# Designing a minibinder for a type I restriction enzyme R protein domain

A tyrosine stands out from a helix on the target, with two lysines and a glutamine nearby and hydrophobic side chains on either side. The target is a protein containing the N-terminal domain of a type I restriction enzyme R protein, and the binder is a pair of helices, 72 residues in all. Nothing here is measured: every structure and outcome is a computed prediction.

Target sequence: MKVRKEKQLYEVIKERLEEILKAKFNDFYLEITADTGFSNKLKSEIPRGREIIFNFLKKARPDITGFVKENSFSYFIVVEIKNSSIELDDIYQTKKYAQLFGAKYALLISTNEIPEEIKRLDKTINPDFLSGAYGYRIVLVHLDINKKEFVEWYEKKPF

Starting binder: NAREERERAIYAELKRLDRQFNDTGRQIYDVNREMRRTGDPDDPDLLRRLRRLYAEIKRIDAQIMRASERLQ

In silico complex, binder last:
């Protein structure tokens, strides 16, 4: 039951992201990677030296992994999904995946309202709390599960 | 008071760990950039550096999780 509900949630989110990406990019790909290994299509876009990442991620993977292609380069997307309020641990798990992949886009998507406490931590800890060292920024997203719509993007929609 | 002092110390620790996490992430990014530029993803020195950096980011992540638990 719990696993089935999470899979349905991941599929809804994947579909909504694909609708957004289709409007912005000619070539993109997303896959649900929470329960399964990475597809050959995704592996073929990872630089050859980065295959070592698969040993590191055998037991824990982003919920959704993908890429967009621009100017011959693949720009990775990592998505973490939480069916509850966003916590500090979720931020760092998203950061970990983003940095391991060298992702350009990192999303942490929750079915609950983005907590004001998390927004305050972002302001308090420094500009690096939601930002990575190489210029990505984690975007926090509120999905209204009943409407199946993204209703808030903190700080802004990245695509 | 003691509660406020404890929370402030935890936030200071998180800020320090966040900086270390991001510095390690930058190094991973730089190694991957170097591999793409040289076209040699099998360079044993670069692979050794990546393995070390991946282990380090995992260690820092564990420290962050422990500090986070102390806030709860």
């Amino acid at each position: 039951m719990k696993v089935r509900k999470e899979k349905q949630l991941y599929e809804v989110i994947k579909e909504r992201l694909e609708e957004i990406l289709k409007a912005k990019f000619n070539d993109f790909y997303l896959e649900i990677t929470a329960d399964t290994g990475f597809s050959n299509k995704l592996k073929s876009e990872i630089p050859r030296g980065r295959e070592i990442i698969f040993n590191f991620l055998k037991k824990a993977r982003p919920d959704i992994t993908g890429f967009v292609k621009e100017n011959s380069f693949s720009y990775f997307i990592v998505v973490e999904i939480k069916n509850s309020s966003i916590e500090l641990d979720d931020i760092y798990q998203t950061k970990k995946y983003a940095q391991l992949f060298g992702a350009k886009y990192a999303l942490l998507i929750s079915t609950n309202e983005i907590p004001e406490e998390i927004k305050r931590l972002d302001k308090t800890i420094n500009p690096d709390f939601l930002s990575g060292a190489y210029g990505y920024r984690i975007v926090l997203v509120h999905l209204d599960i009943n409407k199946k719509e993204f209703v808030e993007w903190y700080e802004k929609k990245p695509f | 008071n003691a509660r406020e002092e404890r929370e402030r110390a935890i936030y200071a620790e998180l800020k320090r760990l966040d900086r270390q996490f991001n510095d390690t992430g930058r190094q991973i990014y730089d190694v991957n950039r170097e591999m793409r530029r040289t076209g040699d993803p099998d360079d044993p020195d670069l692979l050794r550096r990546l393995r070390r950096l991946y282990a380090e980011i995992k260690r820092i992540d564990a420290q962050i999780m422990r500090a986070s638990e102390r806030l709860q």

Each step mutates the parent, the best binder so far, and is compared with it. Mutations are always in the binder.

## Around the target's Pro47 and Lys96

Arg36 rests on target Pro47, and Met65 on target Asp89. Does changing arginine 36 to leucine and methionine 65 to tyrosine weaken or strengthen the predicted grip?

It weakens it, and the parent stays. The variant has no reliable docked position, so its contacts cannot show which mutation is responsible.

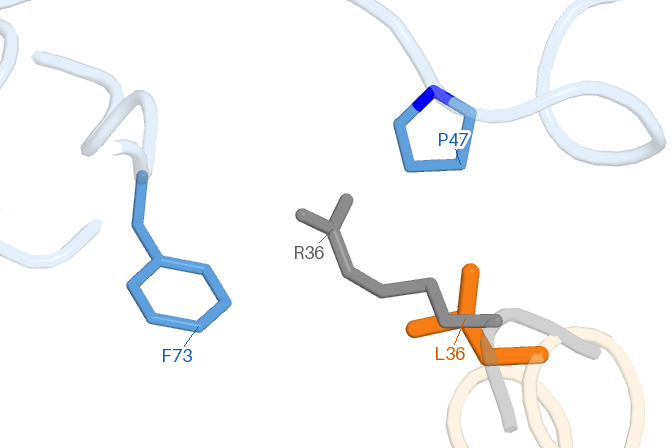
Arginine 36 to leucine, with target Pro47 and Phe73; close-ups show the old side chain in gray, the new in orange and target residues in blue. Throughout, dashed lines are the polar contacts of just the one model drawn; only those that persist from model to model count as bonds in the text.

Phe21 lies against target Lys95, Lys96 and Gln99. Would phenylalanine 21 to serine make modelled binding worse or better?

Neither, so the parent is kept. Serine hydrogen-bonds to target Gln99 and the binder's Ile57 and Asp61 gain packing, while Asp18 loses its hydrogen bond to target Tyr92. Gains and losses seem to cancel on this polar patch.

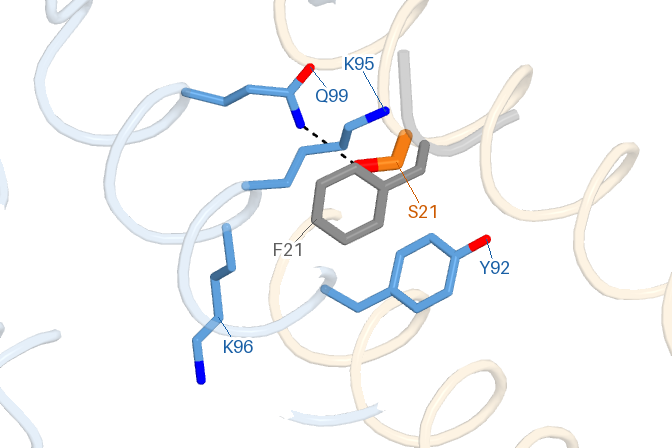
Phenylalanine 21 to serine, with target Tyr92, Lys95, Lys96 and Gln99.

Lys58, on the second helix, only grazes target Phe56. Does lysine 58 to methionine, together with phenylalanine 21 to serine, raise predicted binding?

It does, greatly, and both mutations are carried forward. Met58 packs against target Lys96, while Ser21 now just brushes target Gln99. Since serine alone changes little, methionine makes the difference, at least alongside Ser21. It probably helps by replacing a positive charge near the target's lysine with a flexible hydrophobic chain.

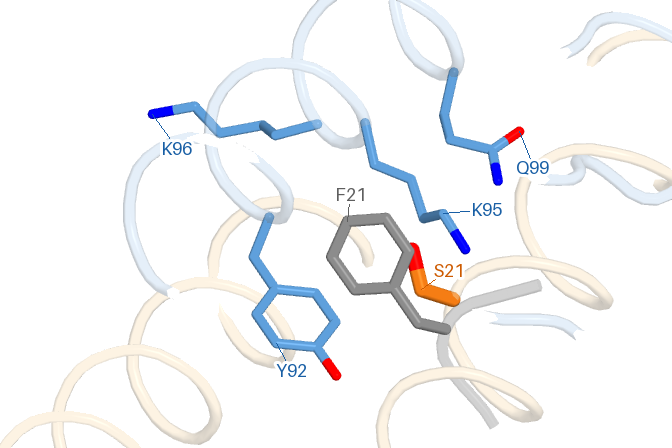
Phenylalanine 21 to serine, with target Tyr92, Lys95, Lys96 and Gln99.

## The target's Arg48, Arg50 and Phe56

Ile28 makes slight contact with target Gln99, and Asp42, in the binder's loop, forms a salt bridge with target Arg48. What do isoleucine 28 to valine and aspartate 42 to leucine do to the computed grip?

They weaken it greatly and are dropped. No dependable complex emerges. Leucine cannot form the salt bridge, and valine may loosen packing within the binder, but the two effects cannot be separated.

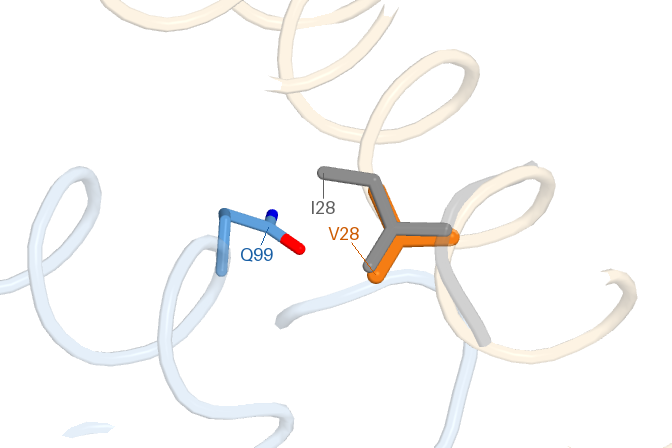
Isoleucine 28 to valine, with target Gln99.

Asn32 hydrogen-bonds to and lies against target Arg50, while Ala55 touches target Phe56. Would asparagine 32 to glutamine with alanine 55 to tryptophan be worse or better for predicted binding?

Better, and this becomes the parent. Both residues keep their partners, and Met58 now also reaches target Phe56. A large aromatic ring plausibly covers that phenylalanine more fully, though the longer glutamine may share the credit.

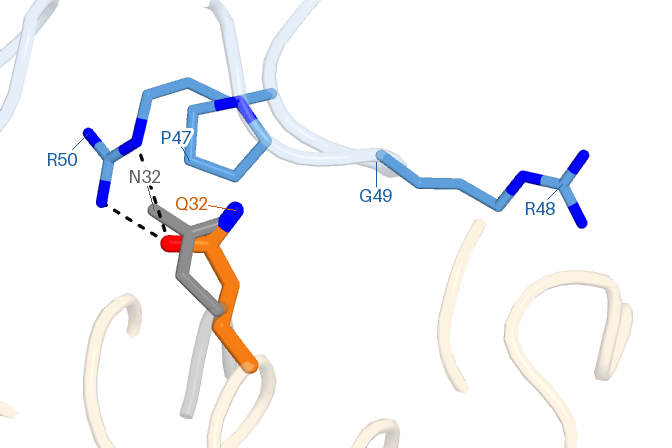
Asparagine 32 to glutamine, with target Pro47, Arg48, Gly49 and Arg50.

## Along the binder's helices

In this parent, Met65 lies across target Asp89, Tyr92 and Gln93. Does methionine 65 to glutamine raise modelled binding?

It does, and glutamine is kept. It only skims target Lys96, and Ile57 loses its packing on target Gln99 and Leu100, so the contacts do not explain the gain. A polar side chain may simply suit these largely polar surroundings.

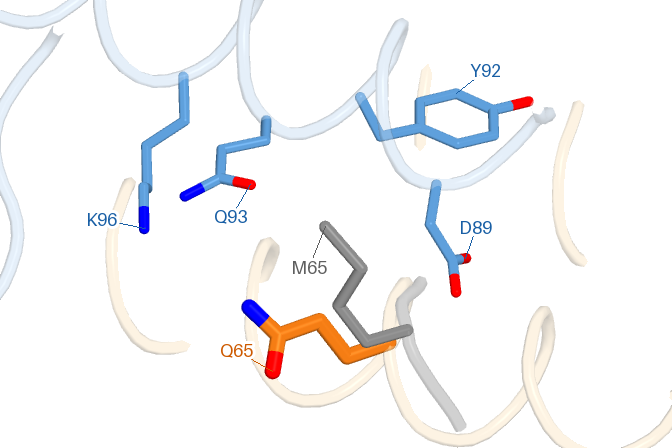
Methionine 65 to glutamine, with target Asp89, Tyr92, Gln93 and Lys96.

Leu50 sits against target Gly49, and Trp55 against target Phe56. Do leucine 50 to glutamate and tryptophan 55 to tyrosine weaken or strengthen the predicted grip?

They weaken it, and neither is retained. Glu50 hardly reaches target Arg50 and forms no salt bridge, while Tyr55 still meets target Phe56 with a smaller ring. Either mutation could cost hydrophobic cover.

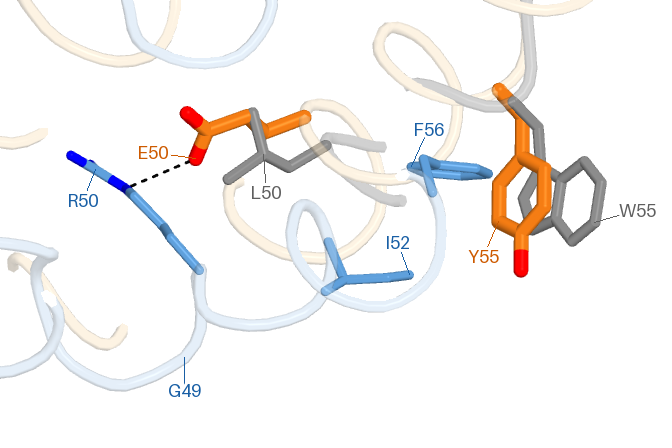
Leucine 50 to glutamate and tryptophan 55 to tyrosine, with target Gly49, Arg50, Ile52 and Phe56.

Gly25 is just within reach of target Gln99, Ala133 and Tyr134, and Leu71 grazes target Leu88. Would glycine 25 to leucine with leucine 71 to valine make computed binding worse or better?

Far worse, so the parent stands. Leu25 presses on target Gln99 and Ala133, and Val71 on target Leu88. However, Ser21 and Asn22 lose hydrogen bonds to target Gln99 and Lys95, and Asp18 sits close to the like charge of target Asp128. Bulk at 25 may displace the first helix, although it is not tested alone.

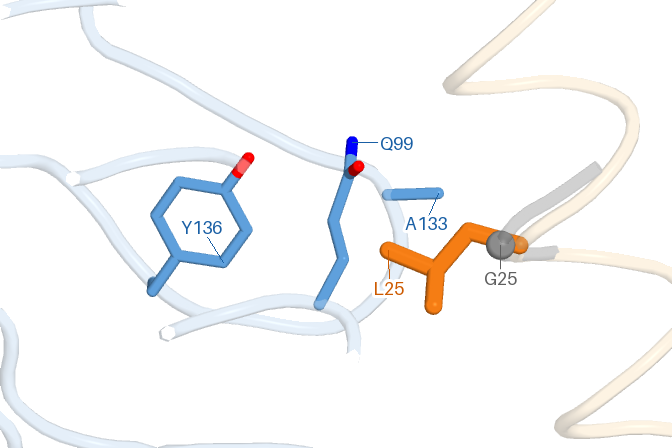
Glycine 25 to leucine, with target Gln99, Ala133 and Tyr136.

Arg26 brushes target Ala133, and Ile64 packs against target Tyr92. Do arginine 26 to glutamine and isoleucine 64 to leucine raise predicted binding?

They do, and both join the parent. Their partners are unchanged, but Leu14 and Lys15 gain contact with target Ile125, and Asp18 regains its hydrogen bond to target Tyr92. Leucine's shape may seat the tyrosine better, or removing a positive charge may help.

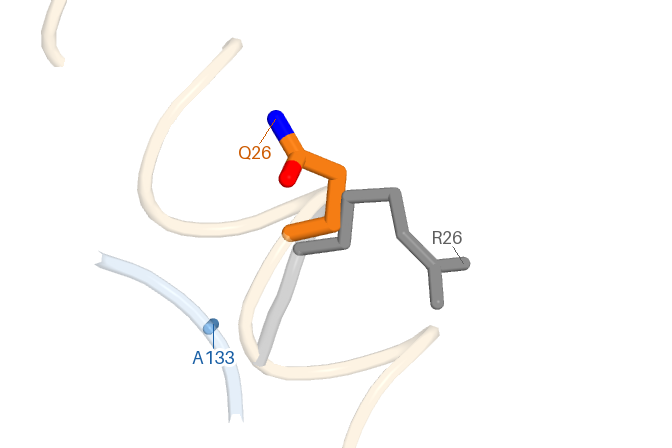
Arginine 26 to glutamine, with target Ala133.

## The binder's Asp18 and Met35

Asp18 hydrogen-bonds to target Tyr92, packs against it and target Asp128, and forms a salt bridge with target Lys95. Met35 lightly touches target Arg48. How do aspartate 18 to asparagine and methionine 35 to isoleucine affect the modelled grip?

They weaken it and are discarded. Asn18 keeps the hydrogen bond but loses the salt bridge and the packing on the tyrosine. Ile35 remains marginal, which points suspicion at position 18.

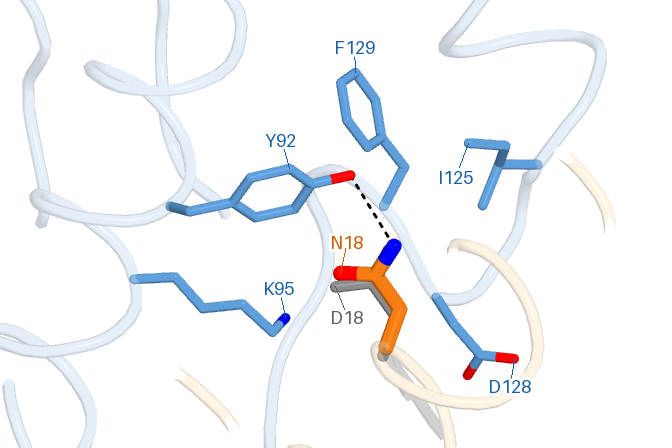
Aspartate 18 to asparagine, with target Tyr92, Lys95, Ile125, Asp128 and Phe129.

Would methionine 35 to isoleucine alone, at that light contact with target Arg48, be worse or better for predicted binding?

Neither, and methionine stays. Isoleucine makes no lasting contact, but there seems to be little to lose here.

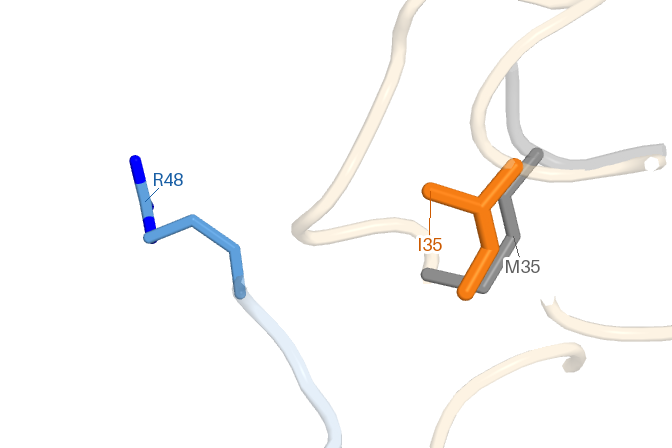
Methionine 35 to isoleucine, with target Arg48.

Does aspartate 18 to asparagine alone, among target Tyr92, Lys95 and Asp128, raise computed binding?

It doesn't; it lowers it, and aspartate stays. The salt bridge to target Lys95 disappears again, and Leu14 slips off target Ile125. Asparagine has nearly the same shape and still hydrogen-bonds, so the negative charge is probably what matters.

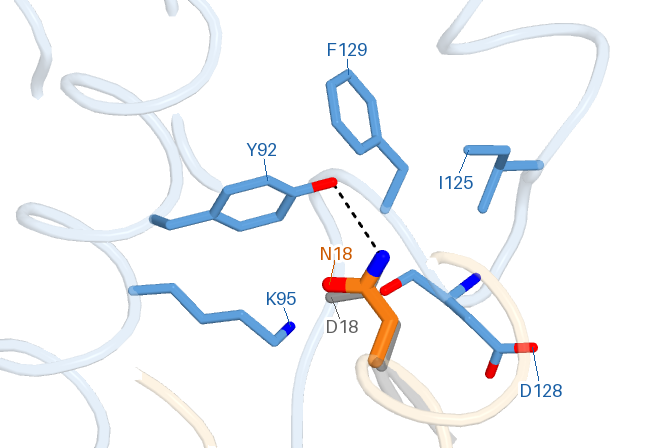
Aspartate 18 to asparagine, with target Tyr92, Lys95, Ile125, Asp128 and Phe129.

## The target's Tyr92 and the edges of the site

Leu64 rests on target Tyr92, and the terminal Gln72 grazes target Glu87. Do leucine 64 to methionine and glutamine 72 to asparagine weaken or strengthen the predicted grip?

They weaken it, and the parent is unchanged. Met64 still meets the tyrosine, while Asn72 has no steady partner. Ser68, Leu14 and Arg19 lose packing on target Tyr92, Ile125 and Asp128 respectively. A poorer fit at 64 is plausible but not isolated.

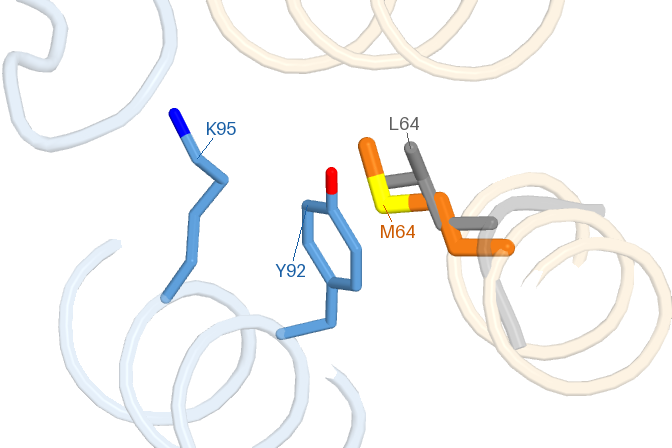
Leucine 64 to methionine, with target Tyr92 and Lys95.

Gln32 hydrogen-bonds to target Arg50, and Leu64 covers target Tyr92. Would glutamine 32 to arginine with leucine 64 to isoleucine make modelled binding worse or better?

Far worse, and both are dropped. Arg32 hydrogen-bonds to the backbone of target Leu100 but brings a positive charge beside target Arg50. Ile64 still touches the tyrosine, yet the contacts gained when Leu64 and Gln26 arrived are lost. Repulsion and altered shape may both contribute.

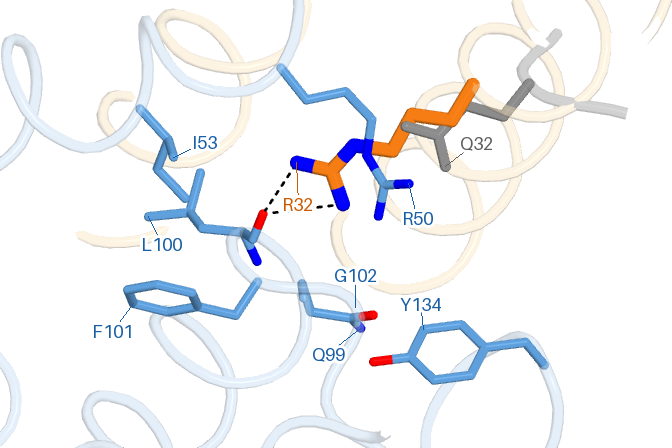
Glutamine 32 to arginine, with target Arg50, Ile53, Gln99, Leu100, Phe101, Gly102 and Tyr134.

Arg59 has no persistent contact with the target. Does arginine 59 to serine raise predicted binding?

It doesn't; binding is flat, and arginine stays. Serine makes no steady contact either, as expected for a position off the interface.

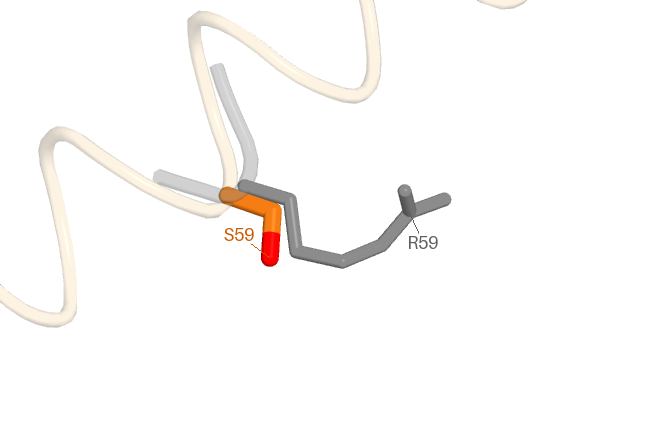
Arginine 59 to serine, with no target residue near enough to draw.

Asp43, in the binder's loop, has no regular target partner, while Arg51 lies on target Ile52. Do aspartate 43 to phenylalanine and arginine 51 to glutamate weaken or strengthen the computed grip?

Neither, and the parent is retained. Phe43 packs against target Arg48 as Pro41 loses that contact, and Glu51 only skims target Ile52 and Phe56. Contacts appear to be traded without net benefit.

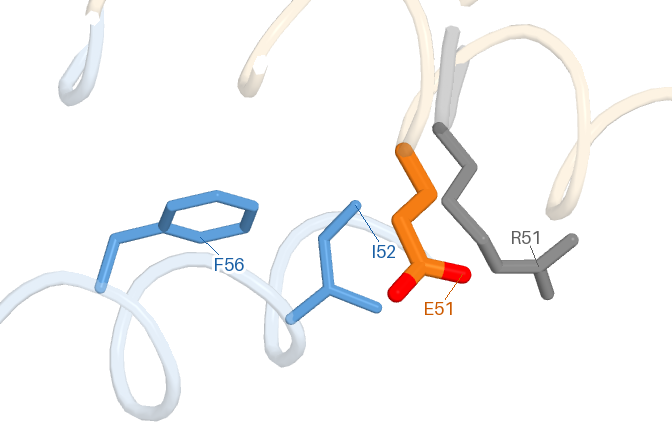
Arginine 51 to glutamate, with target Ile52 and Phe56.

## The whole interface

The best design carries Ser21, Gln26, Gln32, Trp55, Met58, Leu64 and Gln65. It is predicted to bind far better than the starting binder, with a confidently modelled interface.

Final binder: NAREERERAIYAELKRLDRQSNDTGQQIYDVQREMRRTGDPDDPDLLRRLRRLYWEIMRIDAQLQRASERLQ

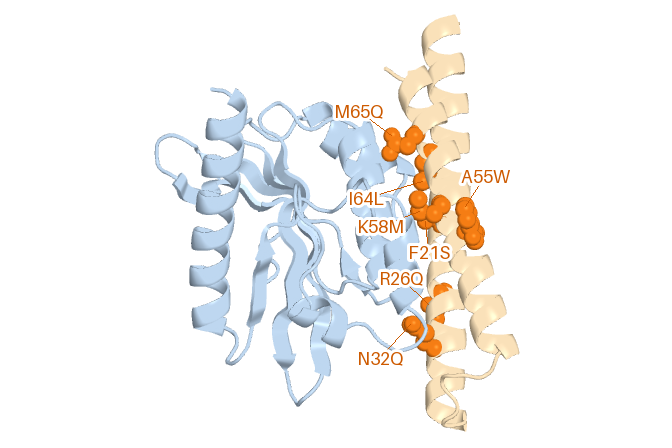
The final complex, with the target in pale blue, the binder in pale orange and side chains that differ from the start as orange spheres.

## What this target wants

The predictions favor hydrophobic cover on two areas. The binder's Tyr54, Trp55 and Met58 spread over target Ile52, Ile53, Phe56 and Leu100, and an uncharged, hydrophobic residue at 58 is associated with the largest gain. Leu14 and Leu64 surround target Tyr92, while Tyr11 and Leu14 reach target Leu121 and Ile125.

They also favor acids facing the target's positive charges: the binder's Asp18 at Lys95, Asp61 at Lys96 and Asp42 at Arg48, with only the first tested alone. Neutral polar residues suit binder positions 21, 22 and 32, where they hydrogen-bond, and glutamine is preferred to methionine at 65. Positions 35 and 59 tolerate the replacements tried.

The predictions argue against removing the charge of the binder's Asp18 or keeping lysine at 58. On the less certain evidence of paired mutations, they also disfavor arginine at 32, bulk at 25, and replacing Asp42, Leu50, Trp55 or Leu64.